# Recognizing a charged strand and loop on the NCF2 PB1 domain

An exposed strand and loop pose a mixed chemical problem: a binder must satisfy backbone hydrogen bonds, cover nonpolar side chains and accommodate neighbouring charges of both signs. Here an antibody Fv faced such a site on the PB1 domain of human neutrophil cytosol factor 2 (NCF2).

Target sequence: PYTLKVHYKYTVVMKTQPGLPYSQVRDMVSKKLELRLEHTKLSYRPRDSNELVPLSEDSMKDAWGQVKNYCLTLWCENT

Starting antibody: VH: QVQLVQSGAEVKKPGASVKVSCKAFGYTFTISFIHWVRQAPGQGLEWVGWIRPYIGRTNYAQKFQGRVTMTRDTSISTAYMELSRLRSDDTAVYYCARDTDGIPGMDIWGQGTMVTVSS VL: DIQMTQSPSSVSASVGDRVTIACRASESFEIDVNWYQQRPGKAPQLLIYADDILLSGVPSRFSGSGSGTDFTLTINSLQPEDFATYYCQQNIENRYTFGGGTKLEIK

Here is the predicted structure of the unmutated complex.
Amino acid sequence: PYTLKVHYKYTVVMKTQPGLPYSQVRDMVSKKLELRLEHTKLSYRPRDSNELVPLSEDSMKDAWGQVKNYCLTLWCENT
Amino acid sequence: QVQLVQSGAEVKKPGASVKVSCKAFGYTFTISFIHWVRQAPGQGLEWVGWIRPYIGRTNYAQKFQGRVTMTRDTSISTAYMELSRLRSDDTAVYYCARDTDGIPGMDIWGQGTMVTVSS
Amino acid sequence: DIQMTQSPSSVSASVGDRVTIACRASESFEIDVNWYQQRPGKAPQLLIYADDILLSGVPSRFSGSGSGTDFTLTINSLQPEDFATYYCQQNIENRYTFGGGTKLEIK
């Protein structure tokens, strides 16, 4: 089973499966963290990079490619 | 500059209550949780709880449920922690600290408030 | 609540030494740990979050690692300002606990 780990002000984990679309991932995270959907900003870190990249419909496939040890790690800001 | 400034030292008798304040400067008070952490003399750090200033929601460590109340006044960017039914083992330095989005840790701490409970 | 057990409780070392401090969690649950430094008479300061990410301004001689239930803080080439007490801390799922601390003393 796959895990989504999200770094916010604290860290949360939730069950996931690879390939879920961006909108569903955002919904899961905003619900878990009790944030307004429009204020939930997500990012991921590409392999071999120190920079966070915004999560979007366009980047979601690349983000799923960053799974390591059955876990996708994201970062969350409440904008 | 970002900082948290706490109220001064308190001396209390057993059975009394204490209320410590924590005023935020240099950032938007409502975007961060405010944590309270205490440290008895010569001892380690102990998490007491947090408050979300945006909505006033709180989360207390089990040990303090029923004795601690955390509040805030967003108009003056100030958080408060009140601990009731004090006993001698509540003697400690009480710190407030904030977190920041994307950094799951307490990045800015107040200077601490010594609370002494003695008969 | 997840318990965090730190070892050793104290360590005596010399400037230039390599020191490793351990922290063990009572549950294996995708835990990440933060590390704090506290100098005598001062508030704690965050050094490392999410196991291995250094806060801005923290010297590169500090590093963190770990997985499962076992986590370490390593200080390479100890400096005089590094003599302090170090705490690990976890905050997964709104459950916050600190380890008991490790006091690093000059030999």
């Amino acid at each position: 089973p796959y895990t989504l780990k999200v770094h916010y002000k604290y860290t949360v984990v939730m069950k996931t499966q690879p390939g879920l679309p961006y909108s569903q991932v955002r919904d899961m995270v905003s619900k878990k963290l009790e944030l307004r959907l429009e204020h939930t900003k997500l990012s991921y870190r590409p392999r071999d990079s120190n920079e966070l990249v915004p999560l979007s419909e366009d980047s979601m496939k690349d983000a799923w490619g960053q799974v390591k040890n059955y876990c996708l790690t994201l970062w969350c800001e409440n904008t | 500059q970002v900082q948290l400034v706490q109220s001064g030292a308190e001396v209390k008798k057993p059975g009394a209550s204490v209320k410590v304040s924590c005023k935020a400067f240099g950032y938007t008070f409502t975007i961060s949780f405010i944590h309270w952490v205490r440290q008895a003399p010569g001892q380690g750090l102990e998490w007491v709880g947090w408050i979300r200033p945006y909505i006033g929601r709180t989360n207390y460590a089990q040990k303090f449920q029923g004795r601690v109340t955390m509040t805030r006044d967003t108009s003056i960017s100030t958080a408060y922690m009140e601990l009731s039914r004090l006993r001698s083992d509540d003697t400690a330095v009480y710190y407030c600290a904030r977190d920041t989005d994307g950094i799951p840790g307490m990045d800015i701490w107040g200077q601490g408030t010594m609370v002494t409970v003695s008969s | 609540d997840i318990q965090m057990t730190q070892s050793p409780s104290s360590v005596s070392a010399s400037v230039g030494d390599r020191v490793t401090i351990a922290c063990r969690a009572s549950e294996s649950f995708e835990i990440d740990v933060n590390w704090y430094q506290q100098r005598p008479g001062k508030a704690p300061q965050l050094l490392i979050y999410a196991d291995d990410i250094l806060l801005s301004g923290v010297p590169s001689r500090f590093s963190g690692s770990g997985s499962g239930t076992d986590f370490t803080l390593t200080i390479n080439s100890l400096q005089p300002e590094d003599f302090a007490t170090y705490y690990c801390q976890q905050n997964i799922e709104n459950r916050y606990t600190f380890g008991g601390g490790t006091k690093l003393e000059i030999k």

All structures and effects were computed rather than measured, resting on a model's assessment of each predicted interface. Numbering runs sequentially along each chain, without an antibody scheme. Antibody residues are labelled heavy or light; all others belong to the target.

At the start, heavy Gly102 and light Glu93 made backbone hydrogen bonds with Tyr8 and Thr11, respectively, while heavy Phe33 and heavy Pro104 lay against Tyr10. Salt bridges joined heavy Asp101 to Lys9, light Asp32 to Lys5, light Glu93 to Lys32, and heavy Arg52 and heavy Arg57 to Glu34. Each mutant was compared with the template, the best design so far.

## Heavy Gly102 to Met, light Ile31 to Glu

This mutant ranked far lower than the starting template. Heavy Gly102 had bonded to Tyr8, whereas light Ile31 had lacked a steady partner. The mutant could not be placed reliably, leaving the cause unresolved.

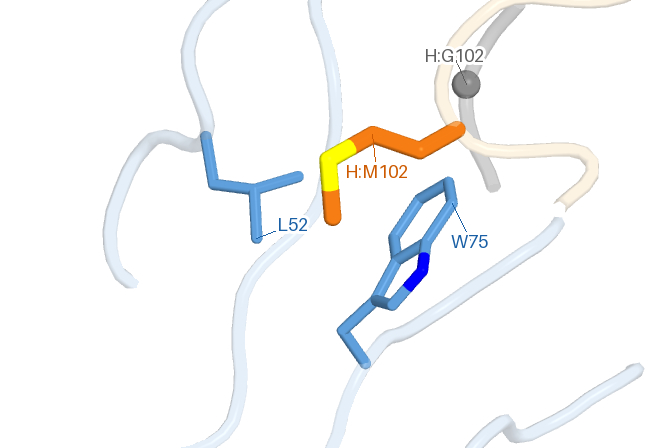
Heavy Gly102 to Met near Leu52 and Trp75, with the old binder overlaid on the new pose (old side chain gray, new orange, target blue). These views use one predicted model apiece and draw its polar contacts as dashes; a bond that most other predictions lack is treated as absent in the text.

## Heavy Gly102 to Met, light Asn91 to Ser

By the model, this pair made binding less likely. Light Asn91 had rested against Tyr10, but without a dependable new pose, the fate of that contact was unknown.

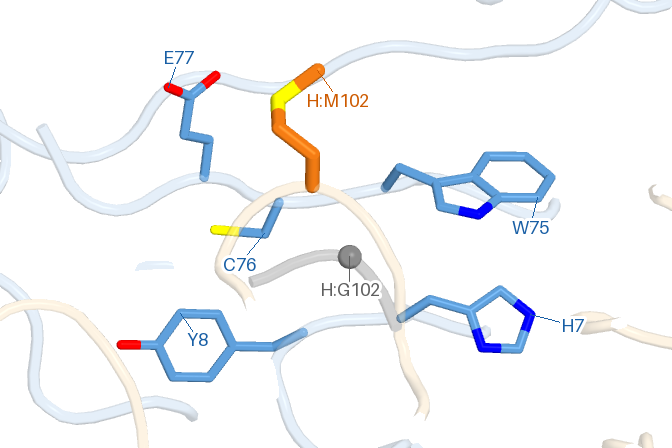
Heavy Gly102 to Met, with His7, Tyr8, Trp75, Cys76 and Glu77.

## Light Ile31 to Glu, light Asn91 to Ser

These substitutions were predicted to destabilize the complex. Again the pose was uncertain, so neither the added charge nor the shorter side chain beside Tyr10 could be blamed.

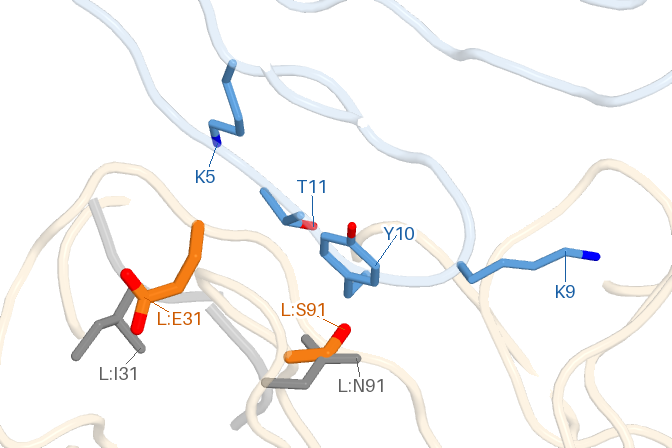
Light Ile31 to Glu and light Asn91 to Ser, with Lys5, Lys9, Tyr10 and Thr11.

## Heavy Ile31 to Arg, heavy Asp99 to Thr

The mutant ranked higher and became the template. Heavy Ile31 had bonded through its backbone to Lys9; the arginine bonded to the backbone of Asn78 instead. Heavy Thr99 kept the aspartate's packing against Lys9 and added a hydrogen bond to its backbone, while light Ala50 met His7. Either substitution may have helped by satisfying exposed target backbone.

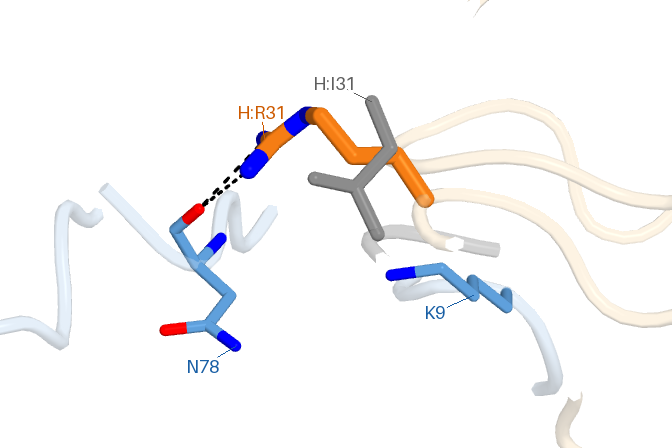
Heavy Ile31 to Arg, with Lys9 and Asn78.

## Light Asn91 to Ser, light Glu93 to Asp

The pair was predicted to be tolerated, and the template stayed. Light residue 91 still only grazed Tyr10 and Thr11. Light Asp93 retained the backbone bond to Thr11 but lost the glutamate's contacts with Val12, Val13 and Lys32. Gains elsewhere, including a backbone bond from heavy Ile103 to Tyr8, may have compensated.

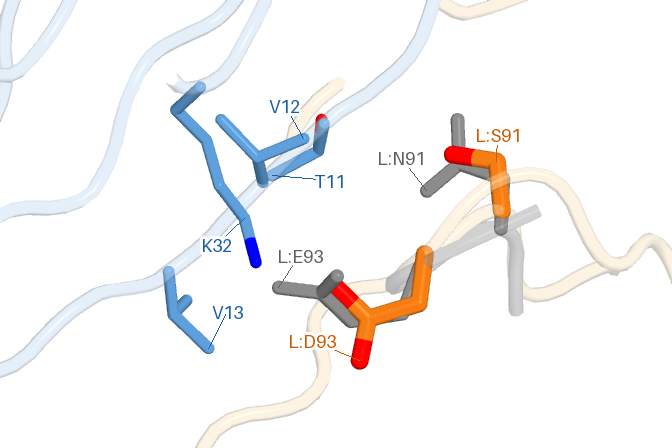
Light Asn91 to Ser and light Glu93 to Asp, with Thr11, Val12, Val13 and Lys32.

## Heavy Gly102 to Trp, light Asp32 to Gln

This combination ranked lower. The tryptophan lay against Leu52, Trp75 and Glu77 but lacked the glycine's bond to Tyr8, and heavy Asp101 lost packing while its charge approached Glu77. Light Gln32 bonded to Thr11 but, being neutral, gave up the Lys5 salt bridge. Crowding and lost charge pairing were both plausible causes.

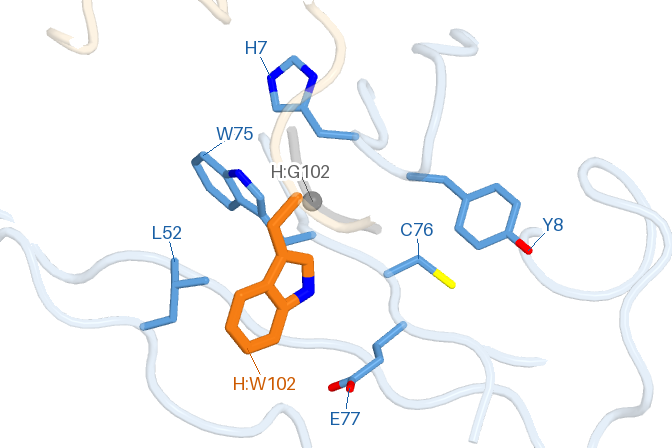
Heavy Gly102 to Trp, with Tyr8, Leu52, Trp75 and Glu77.

## Heavy Thr100 to Gln, heavy Asp101 to Arg

The substitutions were predicted to be severely damaging, and no reliable pose emerged. Heavy Thr100 had been peripheral, but heavy Asp101 had paired with Lys9 and contacted Tyr8, Glu77 and Asn78. Charge reversal beside the lysine was the likelier cause, though it was not tested alone.

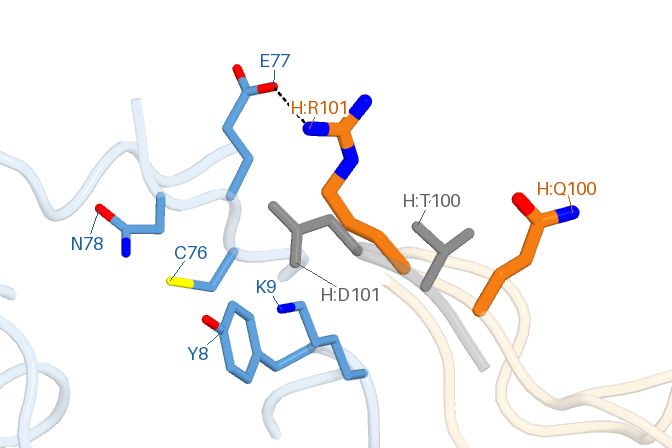
Heavy Thr100 to Gln and heavy Asp101 to Arg, with Tyr8, Lys9, Glu77 and Asn78.

## Heavy Thr100 to Gln, heavy Ile103 to Val

This mutant ranked level with the template and was set aside. Both positions only skimmed the target around Tyr8, before and after. Tolerance of the glutamine here pointed further to heavy Arg101 as the preceding mutant's problem.

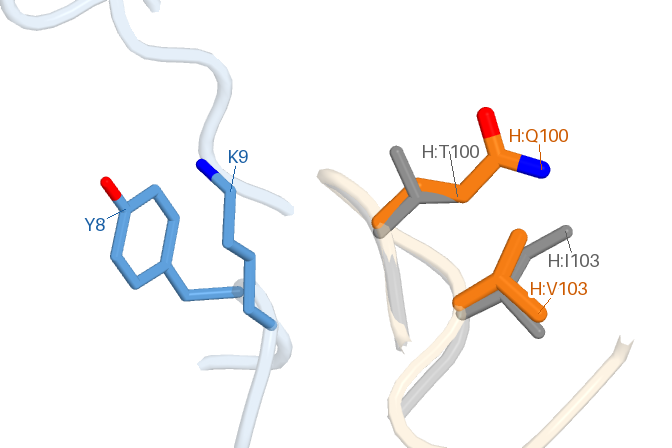
Heavy Thr100 to Gln and heavy Ile103 to Val, with Tyr8 and Lys9.

## Heavy Ile103 to Met, light Phe29 to Lys

Binding was about as likely as before, by the model, so the template stood. Heavy Met103 gained a backbone bond to Tyr8, while light Lys29 lost most of the ring's contact with Val13. Salt bridges to Glu34 and Lys32 also disappeared, and gains and losses may have cancelled.

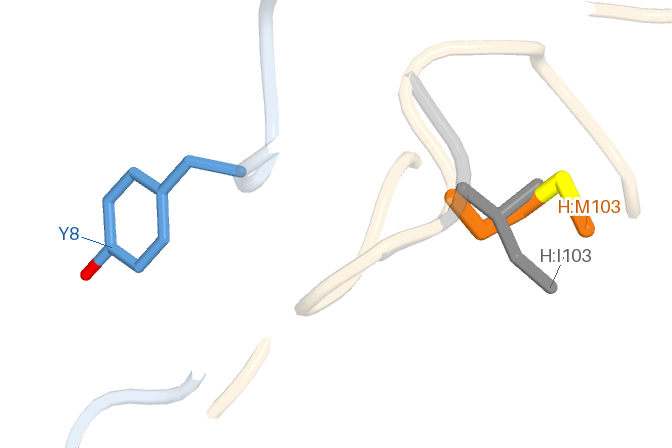
Heavy Ile103 to Met, with Tyr8.

## Heavy Tyr54 to Glu, light Ile92 to Leu

The ranking hardly moved, and the mutant was not adopted. Neither residue at heavy position 54 engaged the target steadily. Light Leu92, similarly nonpolar, kept the isoleucine's contact with Val13 but not with Thr11.

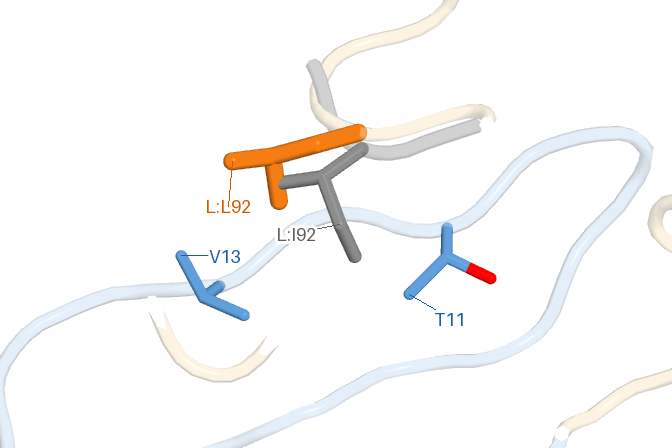
Light Ile92 to Leu, with Thr11 and Val13.

## Heavy Gly102 to Met, light Ile92 to Leu

Together these were predicted to stabilize the complex, and both entered the template. Heavy Met102 preserved the Tyr8 backbone bond and reached Trp75 and Glu77, while light Leu92 again kept Val13. The flexible methionine may have added useful packing, but its earlier pairings had ranked lower, suggesting that any benefit depended on context.

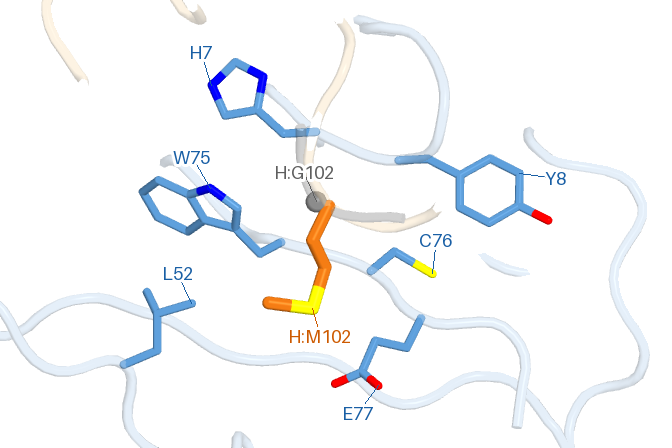
Heavy Gly102 to Met, with Tyr8, Leu52, Trp75 and Glu77.

## Light Ile53 to Asn, light Asn91 to Ser

Predicted stability was essentially unchanged, and the template was retained. Light Asn53 turned a glancing contact with Arg45 into a hydrogen bond, while light Ser91 remained marginal. Packing lost elsewhere, against Lys9 and Tyr10, perhaps offset the new polar contacts.

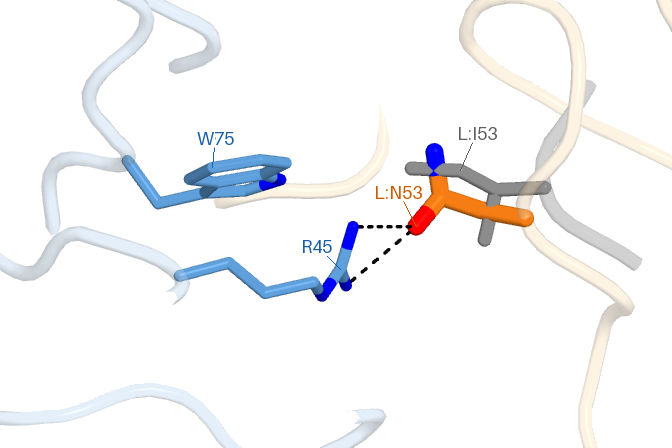
Light Ile53 to Asn, with Arg45 and Trp75.

## Light Asn91 to Ser, light Tyr96 to Phe

By the model, this mutant was more likely to bind, and it became the template. Both positions had made only faint contact. Now light Ser91 paired backbone to backbone with Thr11, light Phe96 settled against Tyr10, and heavy Ile103 bonded to Tyr8. Since no earlier mutant with this serine had ranked higher, removing the ring's hydroxyl may have allowed the closer fit.

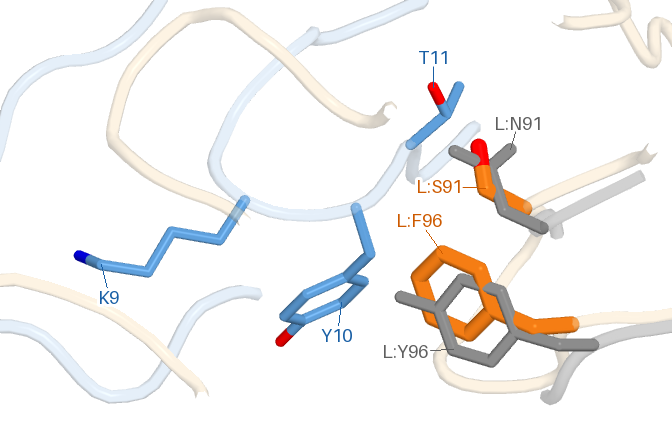
Light Asn91 to Ser and light Tyr96 to Phe, with Lys9, Tyr10 and Thr11.

## Heavy Arg57 to Lys, heavy Met102 to Phe

The pair was predicted to destabilize the complex greatly. Heavy Lys57 preserved the Glu34 salt bridge, and heavy Phe102 kept the methionine's contacts while adding Leu52 and Cys76. However, heavy Asp101 and heavy Ile103 lost contacts with Tyr8, and the aspartate's charge approached Glu77. As with tryptophan, a rigid ring may have displaced the loop.

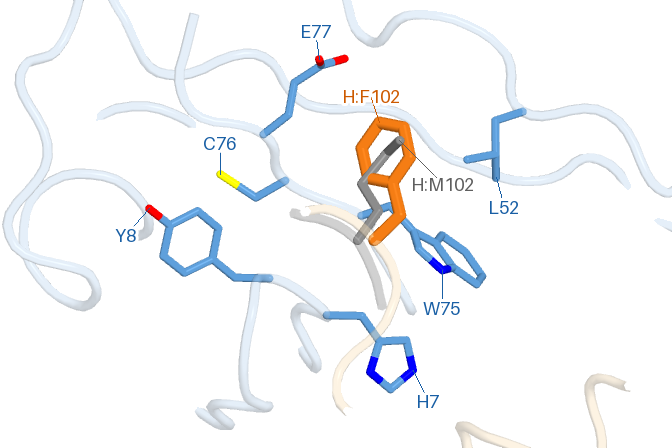
Heavy Met102 to Phe, with Tyr8, Leu52, Trp75, Cys76 and Glu77.

## Heavy Thr99 to Glu, heavy Asp101 to Gln

This mutant was far less likely to bind, by the model, and had no trustworthy pose. Both original residues had held Lys9, one by its backbone and the other by its charge. An acid at heavy position 99 apparently could not replace that arrangement.

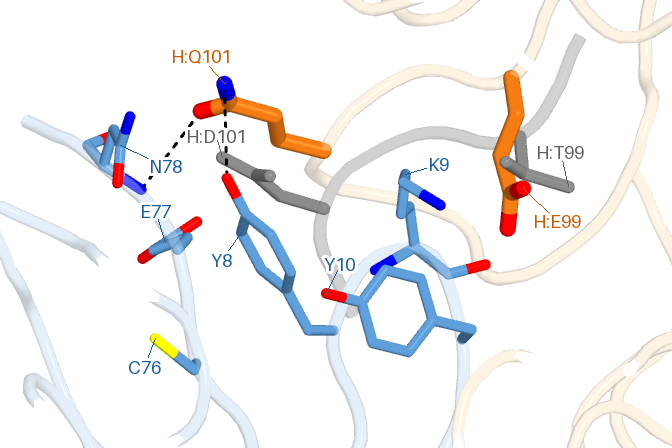
Heavy Thr99 to Glu and heavy Asp101 to Gln, with Tyr8, Lys9, Glu77 and Asn78.

## Light Glu93 to Asp, light Asn94 to Gly

These substitutions were predicted to be strongly advantageous and were carried forward. Light Asp93 kept the Thr11 backbone bond and the Lys32 salt bridge. Light Gly94 largely released Tyr10, which light Ser91 now lay against, and light Asp32 regained its salt bridge to Lys5. Glycine's flexibility may have let the loop resettle, although some Thr11 contacts were lost and the exchanges did not fully explain so large a gain.

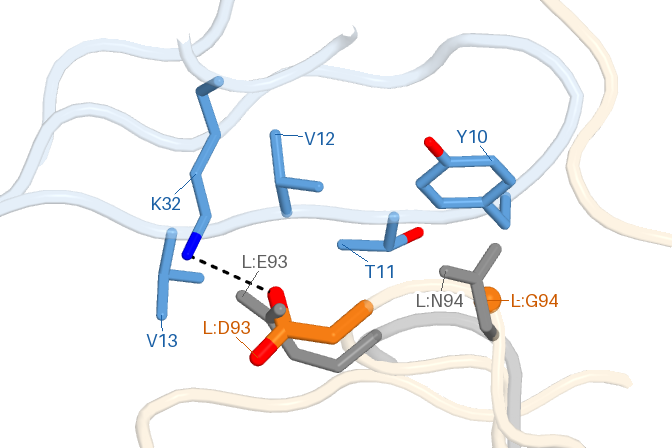
Light Glu93 to Asp and light Asn94 to Gly, with Tyr10, Thr11, Val12, Val13 and Lys32.

## Heavy Met102 to Gly, light Phe29 to Ile

The mutant ranked about the same and was not kept. Heavy Gly102 retained the Tyr8 bond without the packing against Trp75 and Glu77, and light residue 29 still only brushed Val13. The methionine side chain therefore seemed dispensable in this setting.

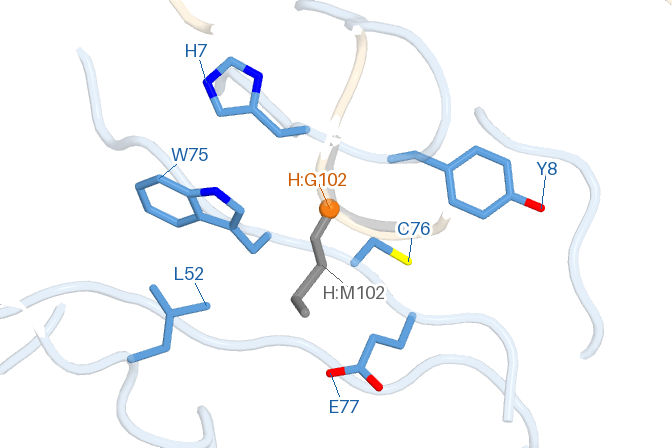
Heavy Met102 to Gly, with Tyr8, Leu52, Trp75 and Glu77.

## What the predictions favored

The best design was the template formed by light Glu93 to Asp and light Asn94 to Gly, and it ranked far higher than the start. It also carried Arg31, Thr99 and Met102 in the heavy chain, and Ser91, Leu92 and Phe96 in the light chain.

Final antibody: VH: QVQLVQSGAEVKKPGASVKVSCKAFGYTFTRSFIHWVRQAPGQGLEWVGWIRPYIGRTNYAQKFQGRVTMTRDTSISTAYMELSRLRSDDTAVYYCARTTDMIPGMDIWGQGTMVTVSS VL: DIQMTQSPSSVSASVGDRVTIACRASESFEIDVNWYQQRPGKAPQLLIYADDILLSGVPSRFSGSGSGTDFTLTINSLQPEDFATYYCQQSLDGRFTFGGGTKLEIK

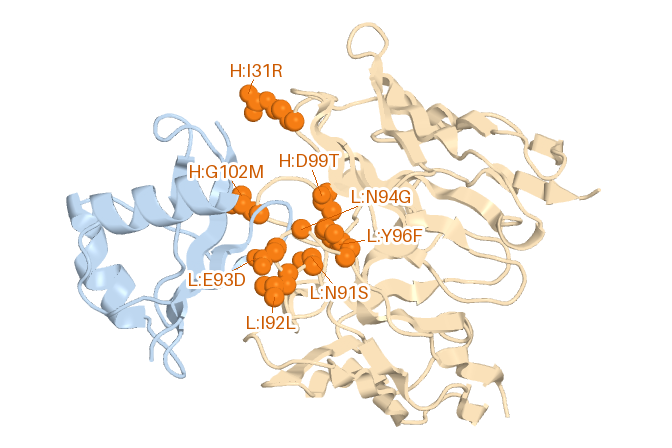
The final complex, with the target pale blue, the antibody pale orange and side chains that differ from the start as orange spheres.

The predictions favored backbone pairing flanked by complementary charges. Heavy residues 102 and 103 bonded to the backbone of Tyr8, and light residues 91 and 93 to that of Thr11. Short acids at heavy 101, light 32 and light 93 met Lys9, Lys5 and Lys32, respectively, while heavy Arg57 met Glu34. Small polar side chains suited heavy 99 and light 91, alongside glycine at light 94. Nonpolar heavy Phe33, heavy Pro104 and light Phe96 surrounded Tyr10, and light Leu92 covered Val12 and Val13.

Because substitutions came in pairs, individual preferences remained inferences. The predictions favored methionine or glycine at heavy 102, and argued against aromatic rings there and against neutralizing or reversing heavy Asp101. Extra packing appeared to be a poor trade when it disturbed the hold on Tyr8 and Lys9.